# Reshaping a minibinder against a plant glutathione transferase

A phenylalanine sat at the heart of this site, its aromatic ring met by every helix of the starting binder. It belonged to our target, a glutathione transferase from Brassicaceae, and its partner was a 65-residue minibinder. Every structure and outcome here was computed, so treat each as a plausible estimate that nobody measured.

The target: MQWFPALRVAAITKSEDAKAKAMEEVEEGLLQLEDAFVSISKGKPFFGGEVIGFMDICFGSFVVLLKAREKFKAEKLIDESKTPSLCKWADRFLSDETVKNVAPEVEKVAEFLQELEVRAQSAASRS

The starting binder: PSNLEVLEELLELAKKKGNDGATDLMEMVVSLYRKEKKLGVKKPAKDEKEAQRIVRRFLKRLINW

Co-folded model of the target and the binder:
Amino acid sequence: MQWFPALRVAAITKSEDAKAKAMEEVEEGLLQLEDAFVSISKGKPFFGGEVIGFMDICFGSFVVLLKAREKFKAEKLIDESKTPSLCKWADRFLSDETVKNVAPEVEKVAEFLQELEVRAQSAASRS
Amino acid sequence: PSNLEVLEELLELAKKKGNDGATDLMEMVVSLYRKEKKLGVKKPAKDEKEAQRIVRRFLKRLINW
């Protein structure tokens, strides 16, 4: 499913119908990630098992992005009622001391997302 | 290819695309993976090639965002 493009569409569109469709695709993608986590982790805290591993690191970059967007847009993207295991995993990942030391500041990521939104809206105004 | 080589390849792809946000996130990924190895904690993956395939698909979508 093409949920990364859908996330971008949801951020920049002014159409309520297009936004709703894009958010449905984002939710579907998060549900697929939830299923992958449950299947791969086998009840352990991380994709890598008891500790952070390769897949946790790779998917964790997306968690940072989503958390910044939730703060910037006041939206709930990683929702415990819909993706409970992924929600708990994201909190554990973000709480890791190495992750805290390496991850960009949430405010910087939010500023970046806001700049992308402005650029996309400006490009749309030209067409 | 090793996991680190896969991640470094994807970092170079993000740089080539000129996506500064994706590049910053990929630099975080590479830095975190190197630091995770420094801690001496590594779980062997039964299907390392499969994990690399999944990661390539996921991160390429992020890079093209």

That phenylalanine was the target's Phe54. Beside it, binder helix 2 ran past target Ile57 and Ser61 toward Pro104, while helix 3 covered Met55, Cys58 and the target's N-terminal end. Each round made one or more swaps in the parent, meaning the best binder so far.

## Round 1: Trp65→Gln

Trp65→Gln, at the binder's C-terminus, was predicted to diminish binding. The tryptophan had lain against target Phe4, Leu7, Arg8, Leu65 and Leu113, whereas glutamine only grazed Gln2. The binder shifted, and its Met28 lost target Val64, Val102 and Ala103. In this parent, the broad indole ring probably helped hold the orientation, and it stayed.

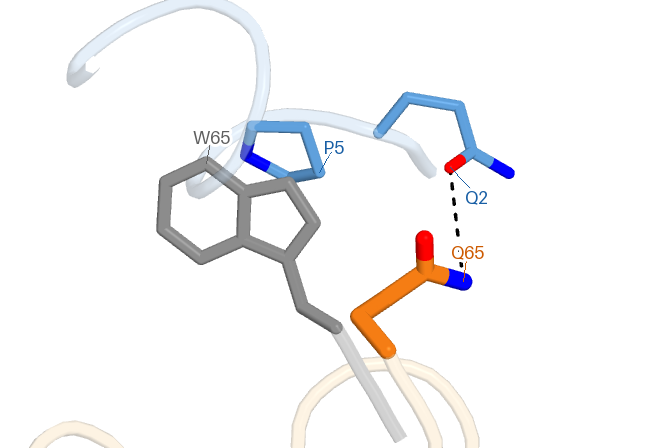
Trp65→Gln near target Gln2 and Pro5, with the parent laid onto the new pose, the old side chain gray, the new one orange and target residues blue. Here and below, any dashes link polar atoms that lie close in one sampled model; only those that persist from model to model count as bonds in the text.

## Round 2: Leu7→Ala/Met28→Arg/Lys43→Glu/Ile54→Arg

With Leu7→Ala/Met28→Arg/Lys43→Glu/Ile54→Arg, predicted affinity was much lower. Binder Leu7 had touched target Phe54, binder Ile54 had met Met55, and binder Met28 had reached the patch around Val64 and Pro104. The loop lysine had no steady partner. The variant could not be placed reliably. Arginines facing largely nonpolar surface were plausible culprits, though no swap was isolated.

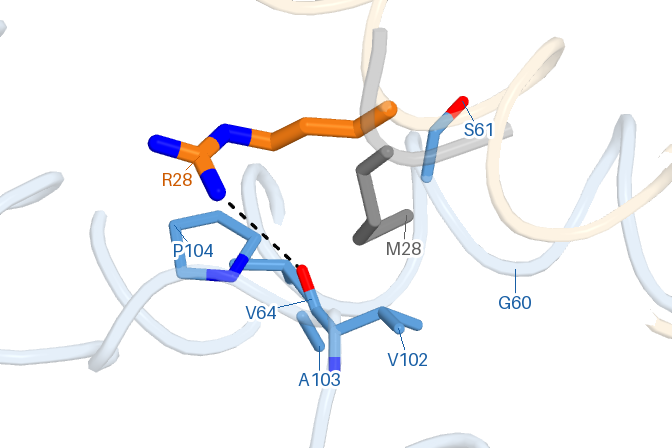
Met28→Arg among target Ser61, Val64, Val102 and Pro104.

## Round 3: Asn19→Arg/Val29→Leu/Glu36→Asp/Leu62→Val

Asn19→Arg/Val29→Leu/Glu36→Asp/Leu62→Val was far inferior by the score. In the parent, Val29 and Glu36 had rested on target Ile57, Leu62 had met target Phe4, and loop residue Asn19 had brushed target Phe112. Most of these swaps preserved chemistry while changing reach, which may have spoiled the fit, but no dependable arrangement emerged to show how.

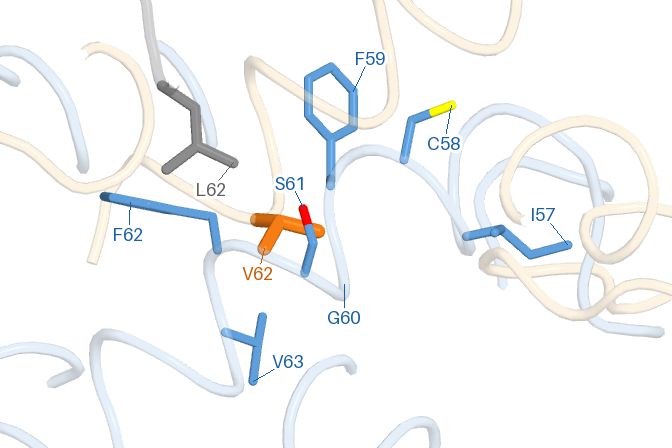
Leu62→Val laid onto the parent's pose, with target residues Ile57 through Val63.

## Round 4: Leu32→Asn

On its own, Leu32→Asn was expected to hurt. This helix 2 leucine had nestled among target Ile57, Phe93, Thr98 and Val99, and with asparagine the binder's position became uncertain. A polar amide presumably made a poor substitute in that particular pocket, since burying it costs hydrogen bonds to water.

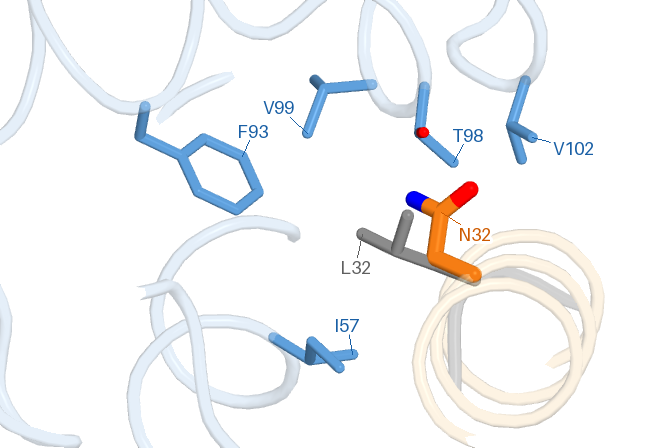
Leu32→Asn laid onto the parent's pose beside target Ile57, Phe93, Thr98 and Val99.

## Round 5: Leu7→Trp/Val29→Met/Leu32→Tyr/Val55→Ile

The combination Leu7→Trp/Val29→Met/Leu32→Tyr/Val55→Ile was predicted to destabilize the complex severely. Binder Leu7 and Val55 had shared target Phe54, while binder Val29 and Leu32 had shared Ile57. Every replacement was larger, so crowding was a reasonable guess, although the new contacts could not be read with any confidence.

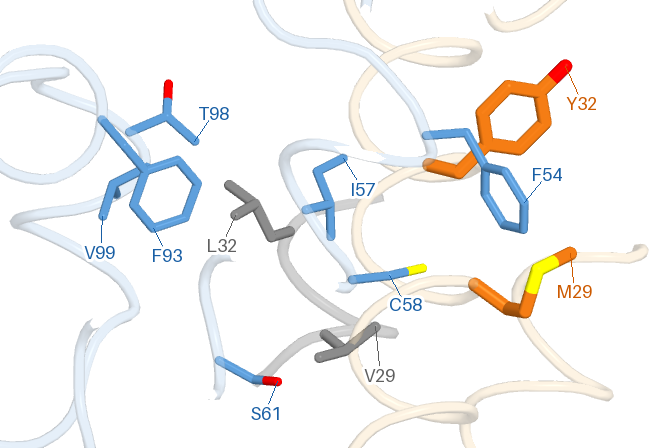
Leu32→Tyr/Val29→Met laid onto the parent's pose near target Ile57, Cys58, Phe93 and Val99.

## Round 6: Met28→Val

Predicted affinity was lower with Met28→Val. From helix 2, methionine had spanned target Ser61, Val64, Val102, Ala103 and Pro104. Valine kept only Pro104, and binder Lys35 also lost target Thr98. The short, branched side chain apparently lacked the reach this patch called for.

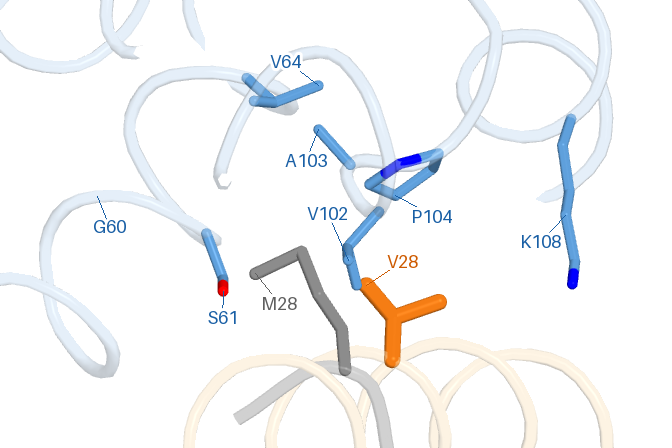
Met28→Val facing target Ser61, Val64, Ala103 and Pro104.

## Round 7: Met28→Ala/Leu32→Val/Tyr33→Phe/Glu36→Arg

Met28→Ala/Leu32→Val/Tyr33→Phe/Glu36→Arg, all on helix 2, was inferior by the score. The original residues had covered a strip of the target from Phe54 and Ile57 to Pro104. The swaps shortened two hydrophobic side chains, removed a hydroxyl and reversed a charge. Lost packing may have mattered, but the variant gave no trustworthy pose to inspect.

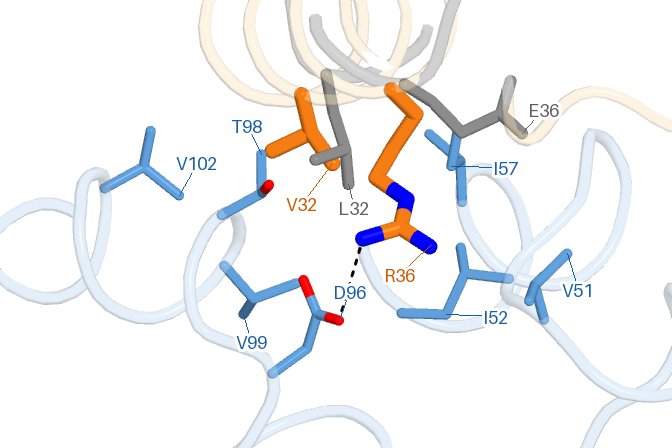
Leu32→Val/Glu36→Arg near target Ile57, Asp96, Thr98 and Val99.

## Round 8: Leu32→Phe/Glu36→Asp/Ile54→Arg/Arg61→Leu

Leu32→Phe/Glu36→Asp/Ile54→Arg/Arg61→Leu was expected to hurt badly. Binder Arg61 had donated a hydrogen bond to target Gln2, which a leucine side chain cannot do. The other swaps altered the binder's fit against target Ile57 and put a charge where isoleucine had met Met55. With the docking unresolved, blame could not be divided among them.

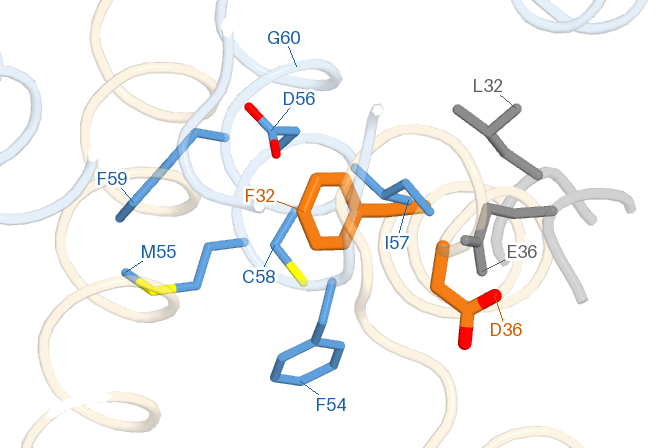
Leu32→Phe/Glu36→Asp laid onto the parent's pose, with target residues Phe54 through Gly60.

## Round 9: Lys43→Thr

Lys43→Thr left predicted affinity essentially unchanged. The loop lysine had held no lasting contact, and threonine merely skimmed target Phe54. Binder Val41 picked up target Ile52 and binder Arg61 hydrogen-bonded to the backbone of target Met1, while binder Met28 lost Val64. These exchanges brought no clear advantage, so the starting design remained the parent.

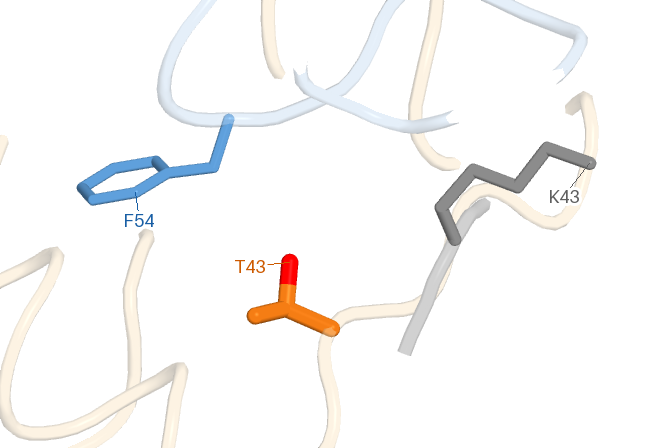
Lys43→Thr near target Phe54, with the parent laid onto the new pose.

## Round 10: Phe58→Lys

Phe58→Lys, in helix 3, was predicted to destabilize the complex. The ring had sat in an aromatic cluster formed by target Trp3, Phe4, Phe59 and Phe62, and the lysine variant found no well-defined placement. A flexible, charged side chain probably could not replace a flat hydrophobic face there.

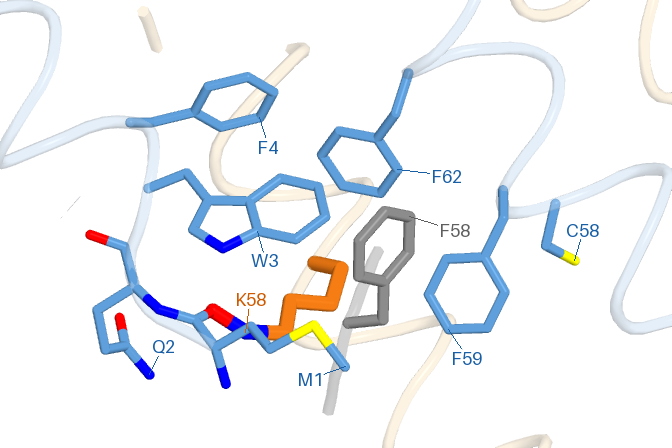
Phe58→Lys among target Trp3, Phe4, Phe59 and Phe62.

## Round 11: Leu7→Pro

Leu7→Pro was predicted to diminish binding sharply. Leucine had leaned on target Phe54, and with proline the complex was too uncertain to interpret. Proline lacks the backbone NH that a helix uses for hydrogen bonding, so it may have distorted helix 1 as well as removing a contact.

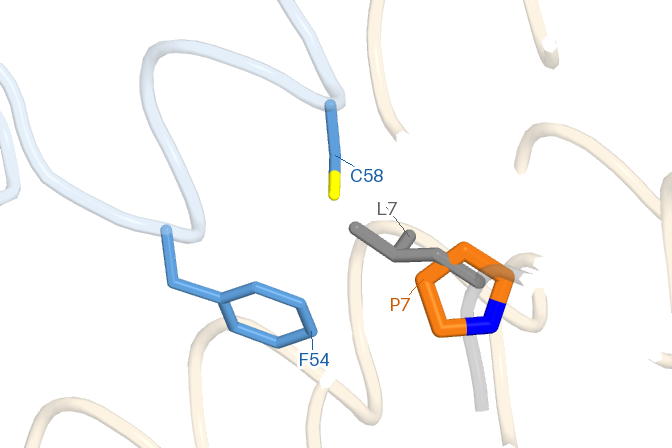
Leu7→Pro laid onto the parent's pose beside target Phe54 and Cys58.

## Round 12: Asp24→Phe

With Asp24→Phe, predicted affinity was much higher. The helix 2 aspartate had made no consistent contact, but phenylalanine reached target Leu65, Pro104, Val109 and Phe112. Binder Leu25, Val29 and Val55 also gained target Ser61, Cys58 and Met55, respectively. Covering a hydrophobic patch with a ring seemingly outweighed the costs: binder Met28 let go of target Val102, and binder Trp65 of Phe4 and Arg8. This variant became the parent.

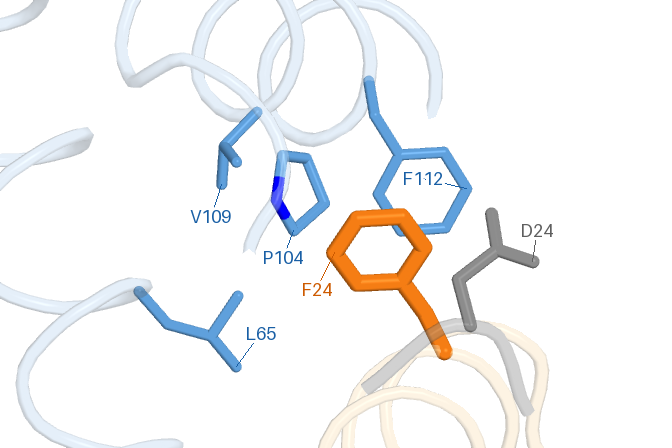
Asp24→Phe with target Leu65, Pro104, Val109 and Phe112.

## Round 13: Glu36→Ala

Glu36→Ala was inferior by the score to this new parent. The helix 2 glutamate had lain against target Ile57 and Thr98, near the like charge of Asp96. Alanine removed that possible repulsion but hardly reached either partner. Other contacts were reshuffled too, with binder Phe24 losing target Pro104. In this pose, the packing may have been worth more than the charge relief.

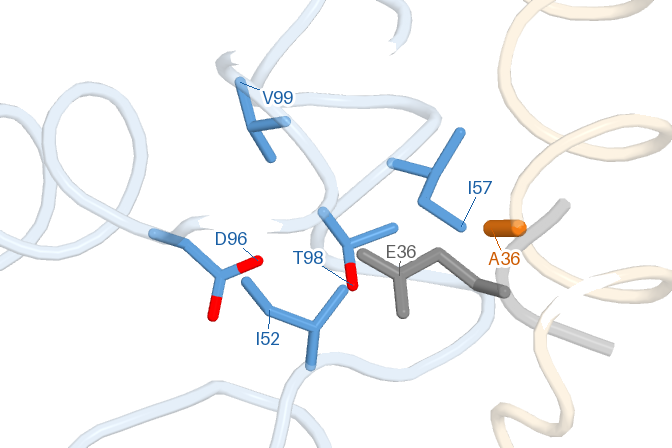
Glu36→Ala beside target Ile57, Asp96 and Thr98.

## Round 14: Val55→Leu

Val55→Leu was expected to hurt a great deal. On helix 3, valine had fitted against target Phe54, Met55 and Cys58, while leucine retained only Cys58. Binder Ile54 also lost target Met55, and binder Val29 lost Cys58. One extra carbon and a different branch point apparently disturbed a snug fit.

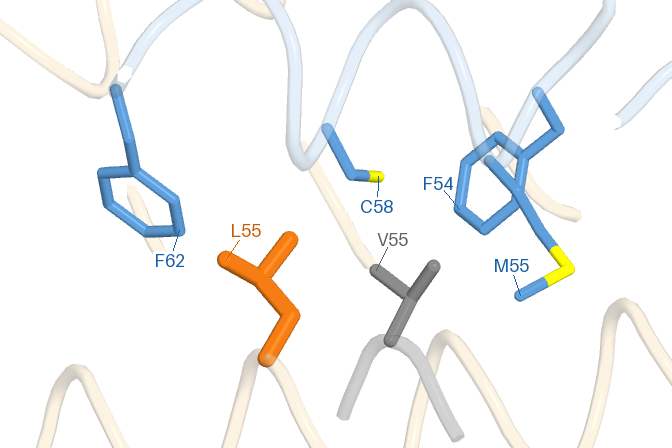
Val55→Leu with target Phe54, Met55, Cys58 and Phe62.

## Round 15: Met28→Tyr/Ala51→Trp/Ile54→Trp/Leu62→Met

Predicted affinity was far lower for Met28→Tyr/Ala51→Trp/Ile54→Trp/Leu62→Met. Binder Tyr28 added target Val102 and Ala103, and binder Trp54 added Met1. However, binder positions 51 and 52 both lost target Phe54, position 62 lost Phe62, and position 24 lost Leu65. The bulky rings may have won local contacts at the expense of the overall fit, though their separate effects were unknown.

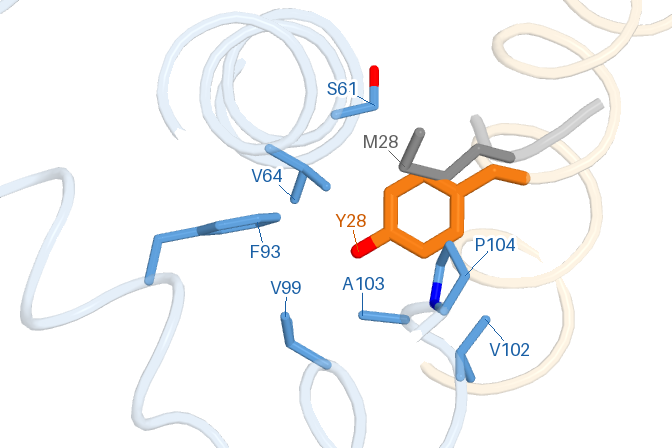
Met28→Tyr among target Ser61, Val64, Val102, Ala103 and Pro104.

## Round 16: Trp65→Gln

Trp65→Gln, now made in the parent carrying Phe24, was predicted to boost binding. Here the terminal tryptophan had touched only target Pro5, and glutamine met both Phe4 and Pro5. Unlike in round 1, the indole had little packing to give up, which probably explained the different result. The glutamine was carried forward.

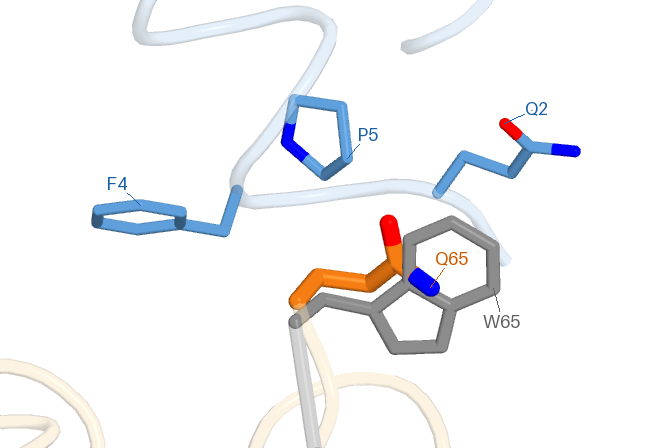
Trp65→Gln beside target Gln2, Phe4 and Pro5.

## Round 17: Leu32→Asn/Glu36→Ala/Lys42→Val/Leu59→Phe

Leu32→Asn/Glu36→Ala/Lys42→Val/Leu59→Phe was predicted to stabilize the complex. The binder shifted, and its residue 32 traded packing against target Ile57, Val99 and Val102 for a hydrogen bond to Ser61 and contact with Ala103. Binder Ala36 met target Ile57 and Val102, with no charge left to oppose Asp96. In the binder's loop, Val42 reached target Gly53 where lysine had lacked a partner. On helix 3, the new phenylalanine kept target Cys58 and added the target's own Phe59.

There were losses as well: binder Asp20 gave up a salt bridge to target Arg119, and binder Phe24 left Pro104 and Val109. The swaps at 32 and 36 had each been unfavorable alone in earlier parents, so the new pose may have accommodated them. No single swap could take the credit, and all four passed into the parent.

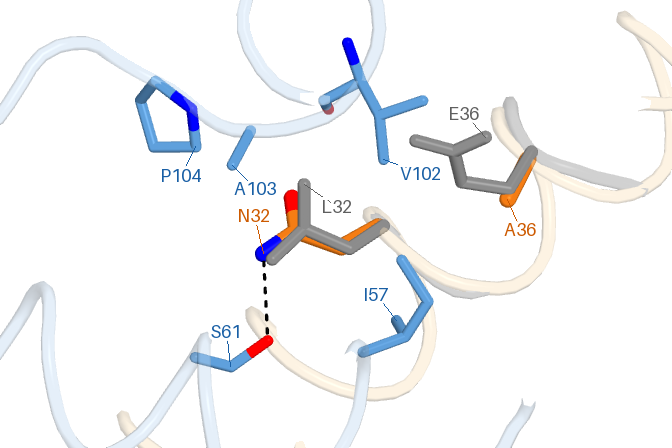
Leu32→Asn/Glu36→Ala near target Ile57, Ser61, Val102 and Ala103, with the previous parent laid onto the new pose.

## Round 18: Tyr33→Val

Tyr33→Val was about level with the parent by the score. Like tyrosine, valine touched target Phe54 and Ile57 from helix 2, suggesting that the ring was dispensable. Binder Lys35 gained a hydrogen bond to the backbone of target Asn101, while binder Ala36 and Ala51 lost target Ile57 and Phe54, respectively. The parent kept its tyrosine.

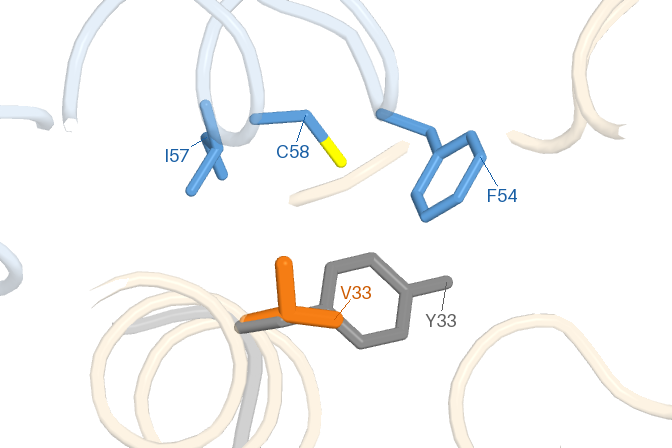
Tyr33→Val with target Phe54, Ile57 and Cys58.

## What the predictions favored

The best design overall came from round 17 and was far superior to the start by the score. It carried Asp24→Phe/Leu32→Asn/Glu36→Ala/Lys42→Val/Leu59→Phe/Trp65→Gln, and its interface was predicted with confidence.

Its sequence: PSNLEVLEELLELAKKKGNDGATFLMEMVVSNYRKAKKLGVVKPAKDEKEAQRIVRRFFKRLINQ

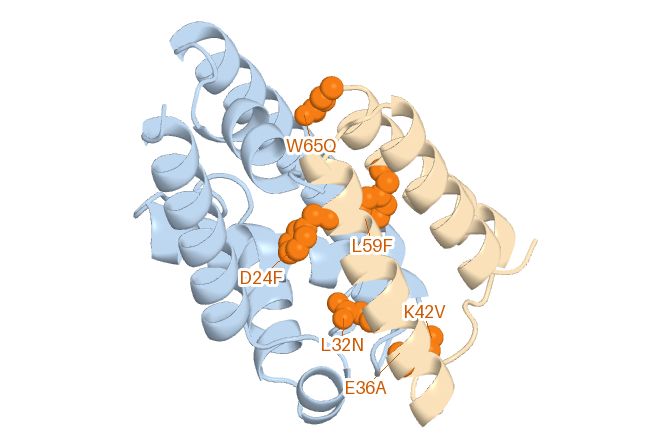
The final complex, with the target pale blue, the binder pale orange and side chains that differ from the start as orange spheres.

So what did this target want? The predictions favored a closely fitted hydrophobic face over target Phe54, Cys58, Phe59 and Phe62. On the binder, that meant leucine at 7, a compact valine at 55 and phenylalanine at 58, joined in the best design by another at 59. On helix 2, they favored a long nonpolar side chain at 28 and an aromatic ring at 24, facing target Leu65 and Phe112. That ring brought the largest predicted gain of any round.

Other binder positions depended on context. Leucine at 32 and glutamate at 36 suited the earlier pose, whereas a hydrogen-bonding asparagine and a small alanine were favored only alongside the swaps at 42 and 59. Tryptophan at 65 was preferred only while it had a broad surface to cover. Position 33 tolerated valine, and 43 tolerated threonine.

The predictions argued against proline in helix 1, a charge at 58, a short side chain at 28 and leucine at 55. They also disfavored enlarging several side chains at once where the surfaces already met.